# Designing a helical minibinder against a septum formation family protein

The target is a septum formation family protein from Nocardiopsis, possibly just one domain of it. The binder is a 78-residue minibinder.

Target sequence: MFGEGELSVGDCLPYDGTAFAMMAEREALASEAVDCSQEHGTEVFHVETLPSGEYPGMRELMNTAAQTCEGGTFEDFVGTEYHRSELYASVSIPSATLWEEQGDRSLYCVAHAPGGNVTGSLEDANR

Starting binder: NKFREYLFREVMKKLKEELPKAVEEAKKVDDEDDKVLIAMKYVQKVDENLKNEDVKKFLQKHPHFFVLKLFELVMEKL

Predicted structure:
């Protein structure tokens, strides 16, 4: 549902993959989603709720999130395993501040293409 | 293979060119996570300025790997 702050699989965003990964503010992302038939930079292919507990640190979390986004979840969505695909994956993880102050536990994986924006979903693109 | 090694070395060459600036900024913050964010910023800068398409694609295929590699280099200089 748009405007609730959380992204869902299939949401398309105007941001390119690098911009998405660098965002410190995540709370408005769902309200910025666009129809995937429109031009967009990224598409969410995986959403995961991280375990409760102490913040693991950005370094550890980034590494495990990248493994998740480049693993089976990518292949299941796109149709081609990551290392053979021409598409890219980027991750977004919560900061310690978002984790501790807002209870943010969301790991997002987004797919994107070389050369910038696309139209249409990347689901089952087989690229 | 030798082509992938070449691409890796070309990305690392560009990251090492930015390393003095990244180290200077990292000295101004205490938190490890802020130092990781600085590394992310400089990897993005390298990505934006890369002209060679194959090298740029290689970086964009492995962005988090290179963020962590630059972070490691920064920490060695601190």
């Amino acid at each position: 549902m748009f405007g609730e702050g959380e992204l869902s699989v299939g949401d398309c965003l105007p941001y390119d993959g690098t911009a998405f990964a660098m965002m410190a503010e995540r709370e408005a992302l769902a309200s910025e989603a666009v129809d995937c038939s429109q031009e967009h930079g990224t598409e969410v292919f995986h959403v995961e709720t991280l375990p409760s507990g102490e913040y693991p640190g950005m370094r550890e979390l980034m590494n495990t999130a990248a493994q998740t986004c480049e693993g089976g979840t990518f292949e299941d969505f796109v149709g081609t395993e990551y290392h053979r695909s021409e598409l890219y994956a980027s991750v977004s993880i919560p900061s310690a501040t978002l984790w501790e102050e807002q209870g943010d536990r969301s790991l997002y994986c987004v797919a994107h293409a070389p050369g910038g924006n696309v139209t249409g979903s990347l689901e089952d693109a087989n690229r | 293979n030798k082509f992938r090694e070449y691409l890796f070395r070309e990305v690392m060459k560009k990251l090492k060119e930015e390393l003095p600036k990244a180290v200077e900024e990292a000295k101004k913050v205490d938190d490890e996570d802020d130092k990781v964010l600085i590394a992310m910023k400089y990897v993005q800068k390298v990505d934006e300025n890369l002209k060679n398409e194959d090298v740029k694609k290689f970086l964009q295929k492995h962005p988090h790997f290179f963020v962590l590699k630059l972070f490691e280099l920064v920490m060695e200089k601190l």

The site poses a mixed chemical problem. Target helices offer greasy Met58 and Met62 beside charged Arg59, while a neighboring loop and strand, from Ser85 to Val91, expose backbone polar groups next to the Tyr88 ring. A binder has to bury the first without leaving the second unsatisfied.

The starting binder uses two helices. On helix 2, Glu32 forms a salt bridge with target Arg59, Asp33 hydrogen-bonds to the backbone of target Met58, and Val36, Leu37 and Met40 cover the methionines. On helix 3, Lys61 and His64 face the loop and strand.

Structures and outcomes here are all computed, never measured: plausible, but unverified. Each variant is compared with the template, meaning the best design so far.

## Phenylalanine in place of Lys61, glutamine in place of His64

For binding to the target, this pair of edits is predicted to be strongly detrimental, and the template stays. In the template, the Lys61 side chain hydrogen-bonds to the backbone of target Tyr82, Ser85 and Leu87, and His64 sits against target Met62, Ala66, Ser90 and Val91. The variant's pose is too uncertain to read new contacts from. A likely factor is that phenylalanine cannot replace lysine's charge or hydrogen bonds, though glutamine may share the blame.

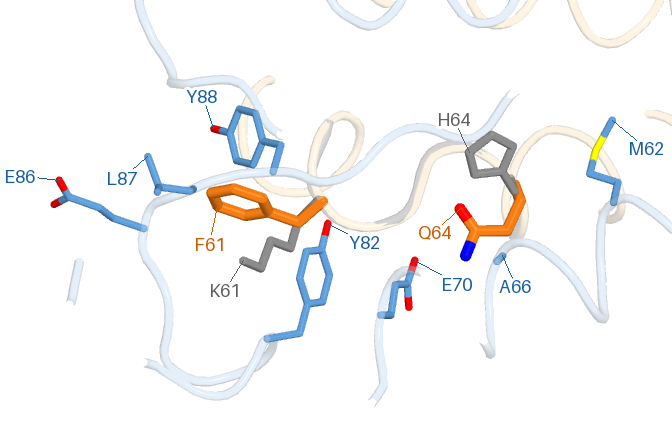
Phenylalanine at 61 and glutamine at 64 (orange) over the old side chains (gray), laid onto the earlier pose, with target Met62, Ala66, Glu70, Tyr82, Glu86, Leu87 and Tyr88 in blue. Here and below, any dashes link polar atoms that lie close in one sampled model; some don't hold up in repeat predictions, and the text doesn't count them.

## Tryptophan in place of Met40, isoleucine in place of Gln60

Binding verdict for these two edits: predicted steady, so the template is kept. Met40, on helix 2, touches target Met22 and Met62; tryptophan keeps both and adds Ala21. Isoleucine at 60, on helix 3, still rests on target Tyr88, as glutamine does. Probably one nonpolar side chain simply does the work of another at 40.

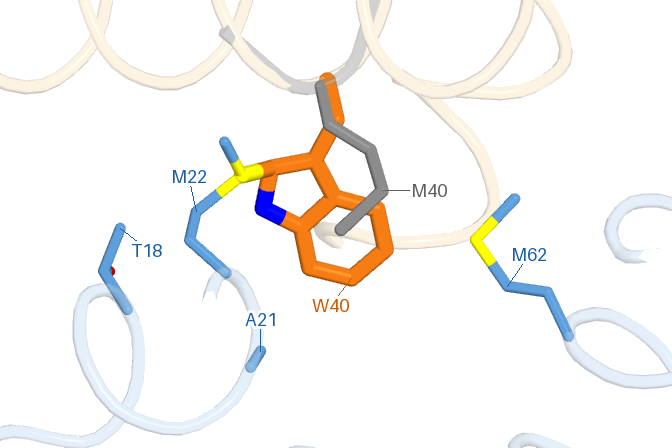
Tryptophan in place of Met40, with target Thr18, Ala21, Met22 and Met62.

## Phenylalanine in place of Lys57, leucine in place of Val67

Due to these edits, the interaction is predicted to be undermined, and the template stands. Lys57, near the start of helix 3, only grazes target Tyr88 and Pro114; phenylalanine settles against Tyr88. Leucine at 67 holds valine's contact with target Met62, but the binder's neighboring Leu68 loses its own. The added aromatic contact evidently doesn't pay for itself, and the pair can't be separated.

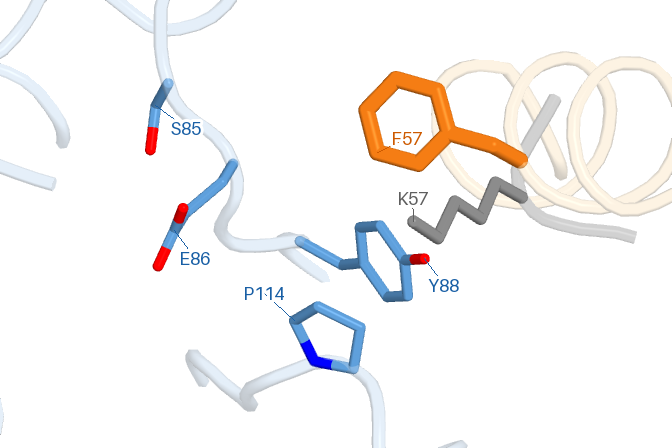
Phenylalanine in place of Lys57, with target Ser85, Glu86, Tyr88 and Pro114.

## Serine in place of Asp47, isoleucine in place of Gln60

Carrying these edits, the binder is probably no different from the template, which remains. Asp47, late in helix 2, has only a fleeting contact with target Thr18, and serine has no steady one. Isoleucine at 60 again covers target Tyr88. With so little contact at 47 to begin with, there is presumably little to lose.

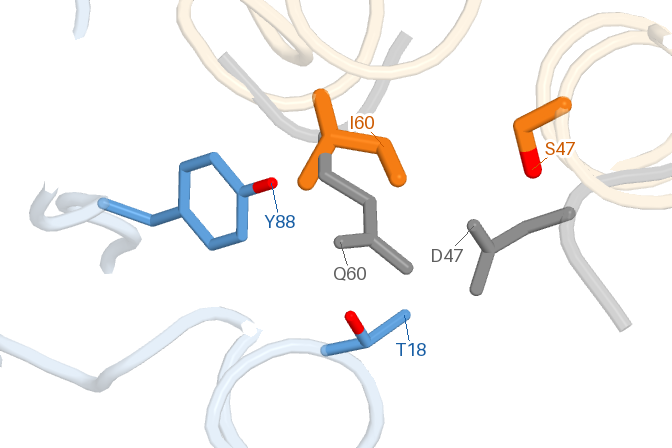
Isoleucine in place of Gln60 and serine in place of Asp47, with target Thr18 and Tyr88.

## Isoleucine in place of Leu37, alanine in place of His64

The log entry for this variant reads: likely on par with the template, no change carried forward. Isoleucine keeps leucine's contact with target Met58, as a similar greasy side chain should. Alanine at 64 is a real cut, keeping target Met62 but giving up Ala66, Ser90 and Val91. New contacts elsewhere, including the binder's His62 hydrogen-bonding to target Glu70, may offset that loss.

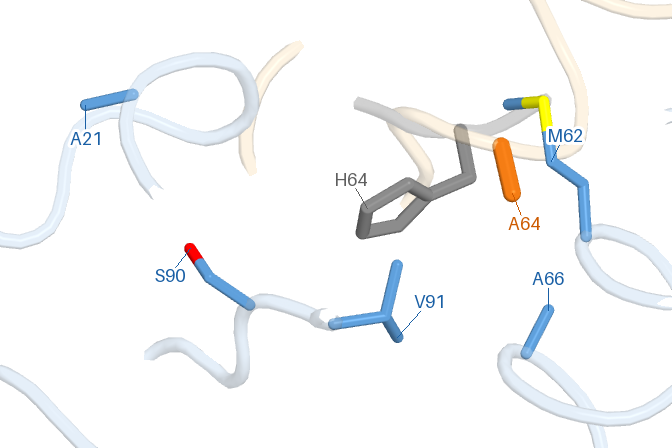
Alanine in place of His64, with target Ala21, Met62, Ala66, Ser90 and Val91.

## Methionine in place of Lys57, methionine in place of Phe71

Evaluated together, these edits give a binder predicted to bind about as strongly as the template, which is retained. Methionine at 57 still only brushes target Tyr88. At 71, toward the end of helix 3, phenylalanine lies against target Arg59, and methionine makes just a marginal contact there. The phenylalanine's contact therefore seems dispensable in this setting.

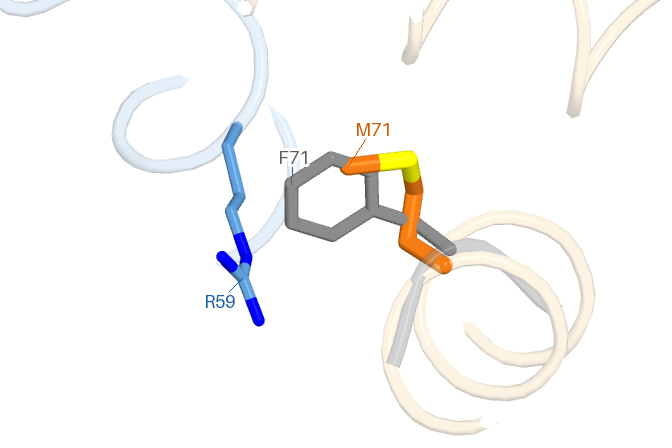
Methionine in place of Phe71, with the old binder laid onto the new pose and target Arg59 shown.

## Isoleucine in place of Val36, valine in place of Lys61

For binding to the target, this pair is predicted to be neutral, and the template stays. Isoleucine at 36 extends valine's contact with target Met58 to Arg59 and Met62. Valine at 61 loses lysine's hydrogen bonds and instead meets target Tyr88, His112 and Pro114. The whole pose shifts, so the larger greasy contact at 36 may be compensating for the lost polar ones.

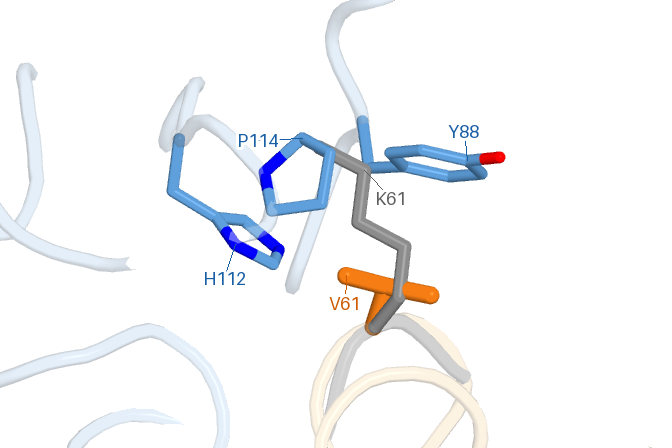
Valine in place of Lys61, with the old binder laid onto the new pose and target Tyr88, His112 and Pro114 shown.

## Leucine in place of Asp33, arginine in place of Gln60

Binding verdict: predicted to worsen badly, so neither edit is kept. Asp33, early in helix 2, hydrogen-bonds to the backbone of target Met58. Leucine touches Met58 and Ser95 but cannot make that side-chain hydrogen bond. The binder's Glu32 also loses its salt bridge with target Arg59. Arginine at 60 still covers target Tyr88, so the contacts point toward position 33 without proving it.

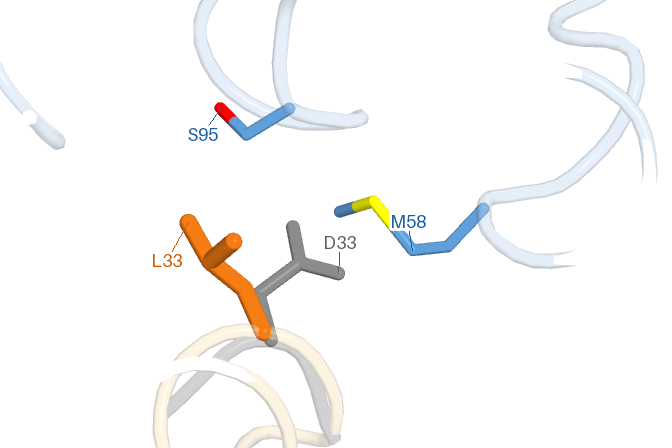
Leucine in place of Asp33, with the old binder laid onto the new pose and target Met58 and Ser95 shown.

## Isoleucine in place of Val67, aspartate in place of Glu72

Due to these edits, the interaction is predicted to be reinforced, and both enter the template. Isoleucine holds valine's contact with target Met62. Near the end of helix 3, Glu72 has no steady partner, while aspartate just reaches target Arg59, its opposite in charge. These small changes don't really explain the gain.

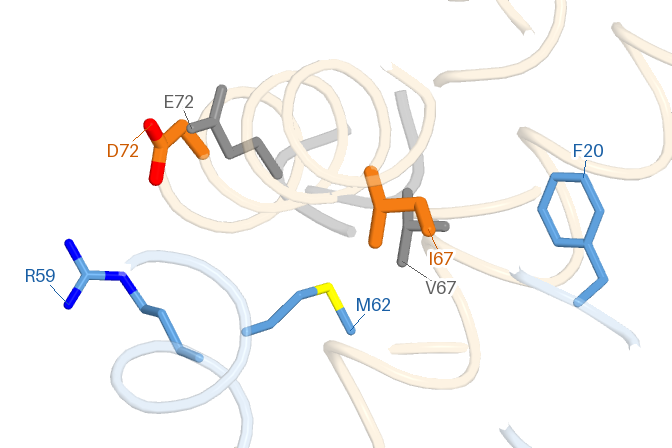
Isoleucine in place of Val67 and aspartate in place of Glu72, with target Phe20, Arg59 and Met62.

## Tyrosine in place of Lys35, methionine in place of Gln44

Carrying these edits, the binder is probably no different from the template, which is unchanged. Position 35 has no steady target contact with either residue. At 44, on helix 2, glutamine leans on target Phe20, whereas methionine sits against Thr18 and Met22. One modest contact appears to be exchanged for another.

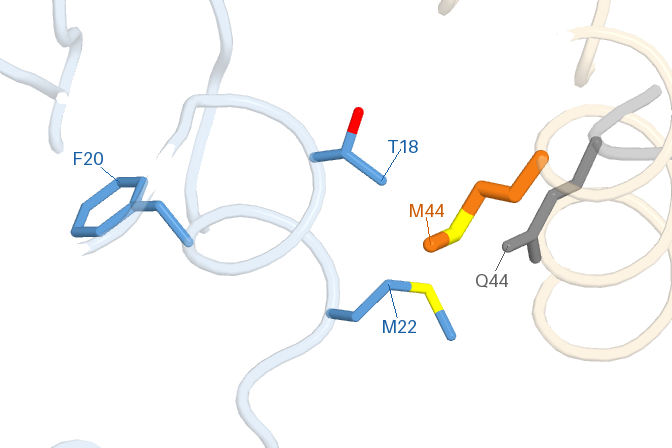
Methionine in place of Gln44, with target Thr18, Phe20 and Met22.

## Isoleucine in place of Lys61, methionine in place of Phe71

The log entry here reads: likely much looser than the template, which stays. Isoleucine touches target Tyr88 and Pro114 but loses every hydrogen bond Lys61 makes with the loop. Methionine at 71 only skims target Arg59, much as it does in the earlier variant predicted to be neutral. That makes the loss of lysine's polar contacts the likelier cause.

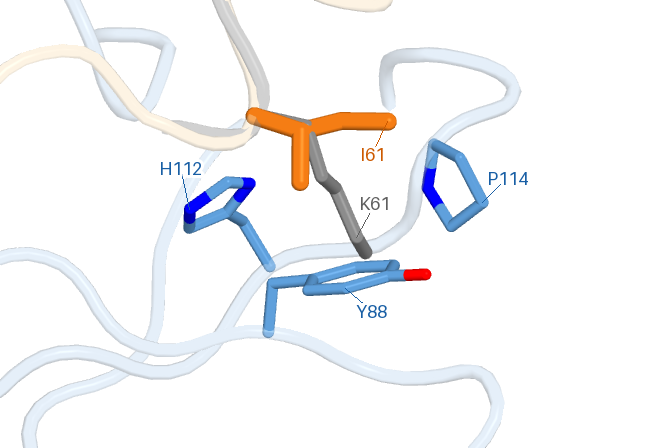
Isoleucine in place of Lys61, with the old binder laid onto the new pose and target Tyr88, His112 and Pro114 shown.

## Tryptophan in place of Val36, alanine in place of Asp47

Evaluated as a pair, these edits give a binder predicted to bind far more weakly than the template, so both are dropped. Tryptophan gains target Arg59 and Met62 alongside Met58. However, the binder's Asp33 swaps its hydrogen bond at the Met58 backbone for one at Ala96, and Leu37 leaves Met58. Tryptophan's bulk may be displacing its neighbors. Alanine at 47 also gives up a contact with target Phe20.

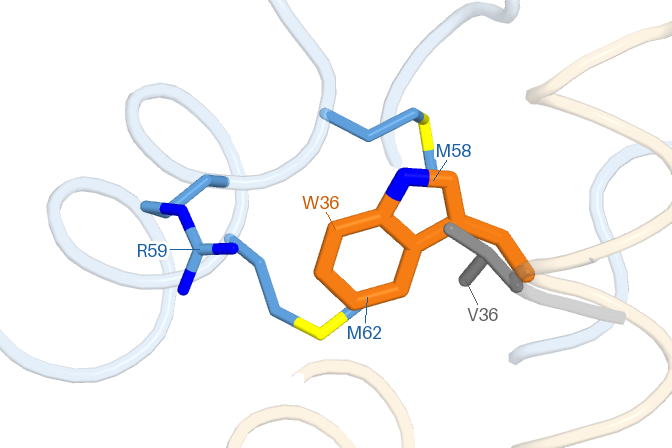
Tryptophan in place of Val36, with the old binder laid onto the new pose and target Met58, Arg59 and Met62 shown.

## Leucine in place of Asp33, valine in place of Lys61

For binding to the target, this pair is predicted to be severely detrimental, and the template holds. Both edits replace a charged, hydrogen-bonding side chain with a greasy one, which probably leaves polar groups on the target unsatisfied. No trustworthy pose emerges, so the new contacts can't be described or the damage divided.

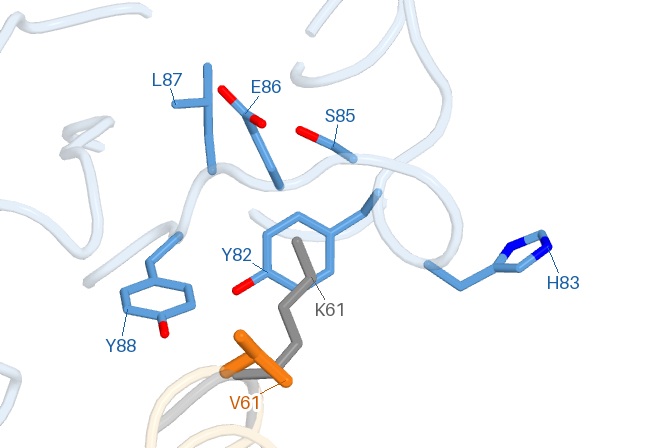
Valine in place of Lys61, laid onto the earlier pose, with target Tyr82, His83, Ser85, Glu86, Leu87 and Tyr88.

## Tyrosine in place of His64, asparagine in place of Phe71

Binding verdict: predicted improved, and both edits join the template. Tyrosine keeps all of histidine's neighbors, target Met62, Ala66, Ser90 and Val91, and adds a hydrogen bond to the Val91 backbone. Asparagine replaces phenylalanine's contact with target Arg59 by a hydrogen bond. The binder's Asp72 now forms a salt bridge with Arg59 too. Extra polar pairing plausibly helps, but the credit is shared.

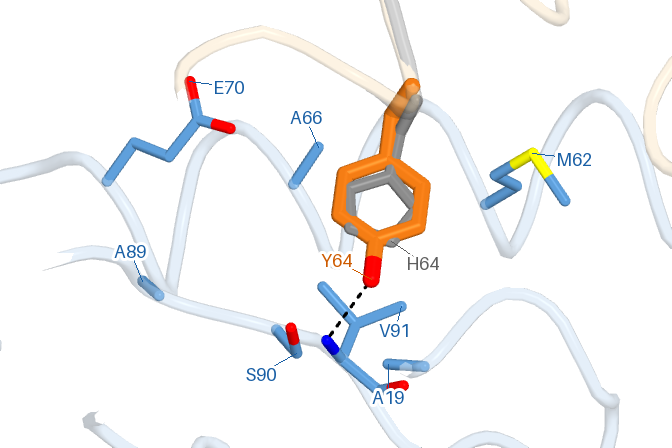
Tyrosine in place of His64, with target Ala19, Met62, Ala66, Glu70, Ala89, Ser90 and Val91.

## Valine in place of Leu37, phenylalanine in place of Met40

Due to these edits, the interaction is predicted to be undisturbed, and the template carries on as it was. Valine still touches target Met58. Phenylalanine at 40 keeps methionine's contact with target Phe20 and adds Ala19 and Met23. Both positions stay nonpolar, which probably explains the tolerance.

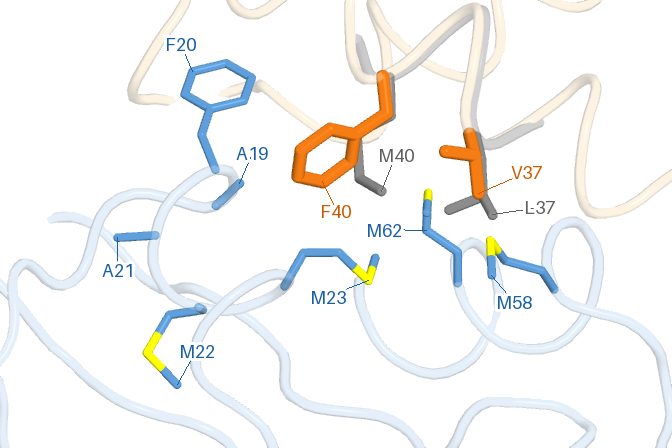
Phenylalanine in place of Met40 and valine in place of Leu37, with target Ala19, Phe20, Ala21, Met22, Met23, Met58 and Met62.

## Methionine in place of Gln44, isoleucine in place of Pro63

Carrying these edits, the binder is probably stronger than the template, and both are adopted. Methionine moves from glutamine's spot on target Phe20 to Thr18. Isoleucine at 63, on helix 3, loses proline's contact with Phe20. Elsewhere, Met40 gains target Ala19 and Lys61 gains His83, but other contacts disappear, so the contacts leave the improvement unexplained.

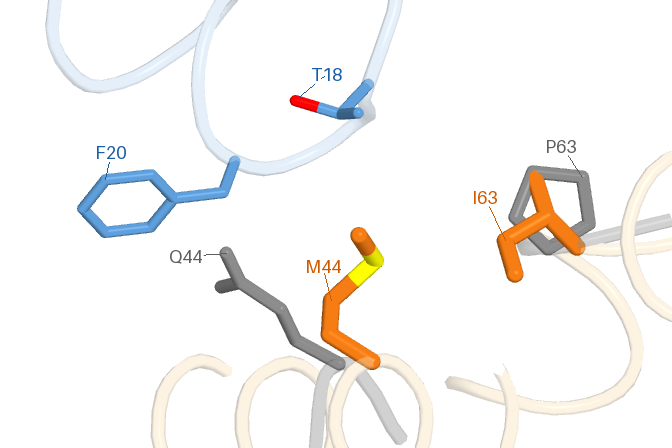
Methionine in place of Gln44 and isoleucine in place of Pro63, with target Thr18 and Phe20.

## The final design

The last template is the best overall, predicted to bind far better than the starting binder. It carries Met44, Ile63, Tyr64, Ile67, Asn71 and Asp72.

Final binder: NKFREYLFREVMKKLKEELPKAVEEAKKVDDEDDKVLIAMKYVMKVDENLKNEDVKKFLQKHIYFFILKLNDLVMEKL

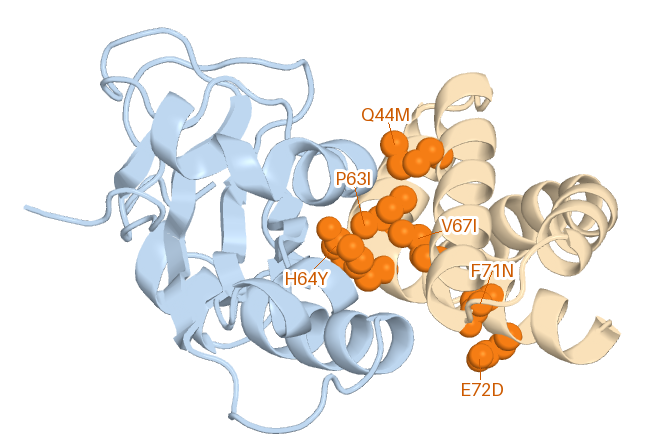
The whole final complex, with the target in pale blue, the binder in pale orange and the side chains that differ from the start as orange spheres.

## What this target wants from a binder

The predictions favor keeping a polar anchor at each end of the site. Asp33 reaches the backbone of target Met58, and Lys61 reaches the backbone of the loop. Leucine at 33 appears only in variants predicted to be far worse, though never alone. Greasy residues at 61 usually accompany heavy losses too, but valine passes once, alongside isoleucine at 36 and a shifted pose.

Between those anchors, the methionine-rich surface suits nonpolar side chains. Position 36 accepts valine or isoleucine, while tryptophan is a risk. Position 37 tolerates leucine, isoleucine or valine, and 40 tolerates methionine, tryptophan or phenylalanine. At 60, either glutamine or isoleucine can cover target Tyr88.

Tyrosine at 64 is the favored choice, combining an aromatic face with a hydrogen bond, though alanine is tolerated. Near target Arg59, asparagine at 71 and aspartate at 72 offer suitable polarity and charge. Both arrived with partner edits, as did the changes at 44, 63 and 67, so their separate worth remains open. Above all, avoid trading a buried polar anchor for grease, and don't assume that more contact means a better binder.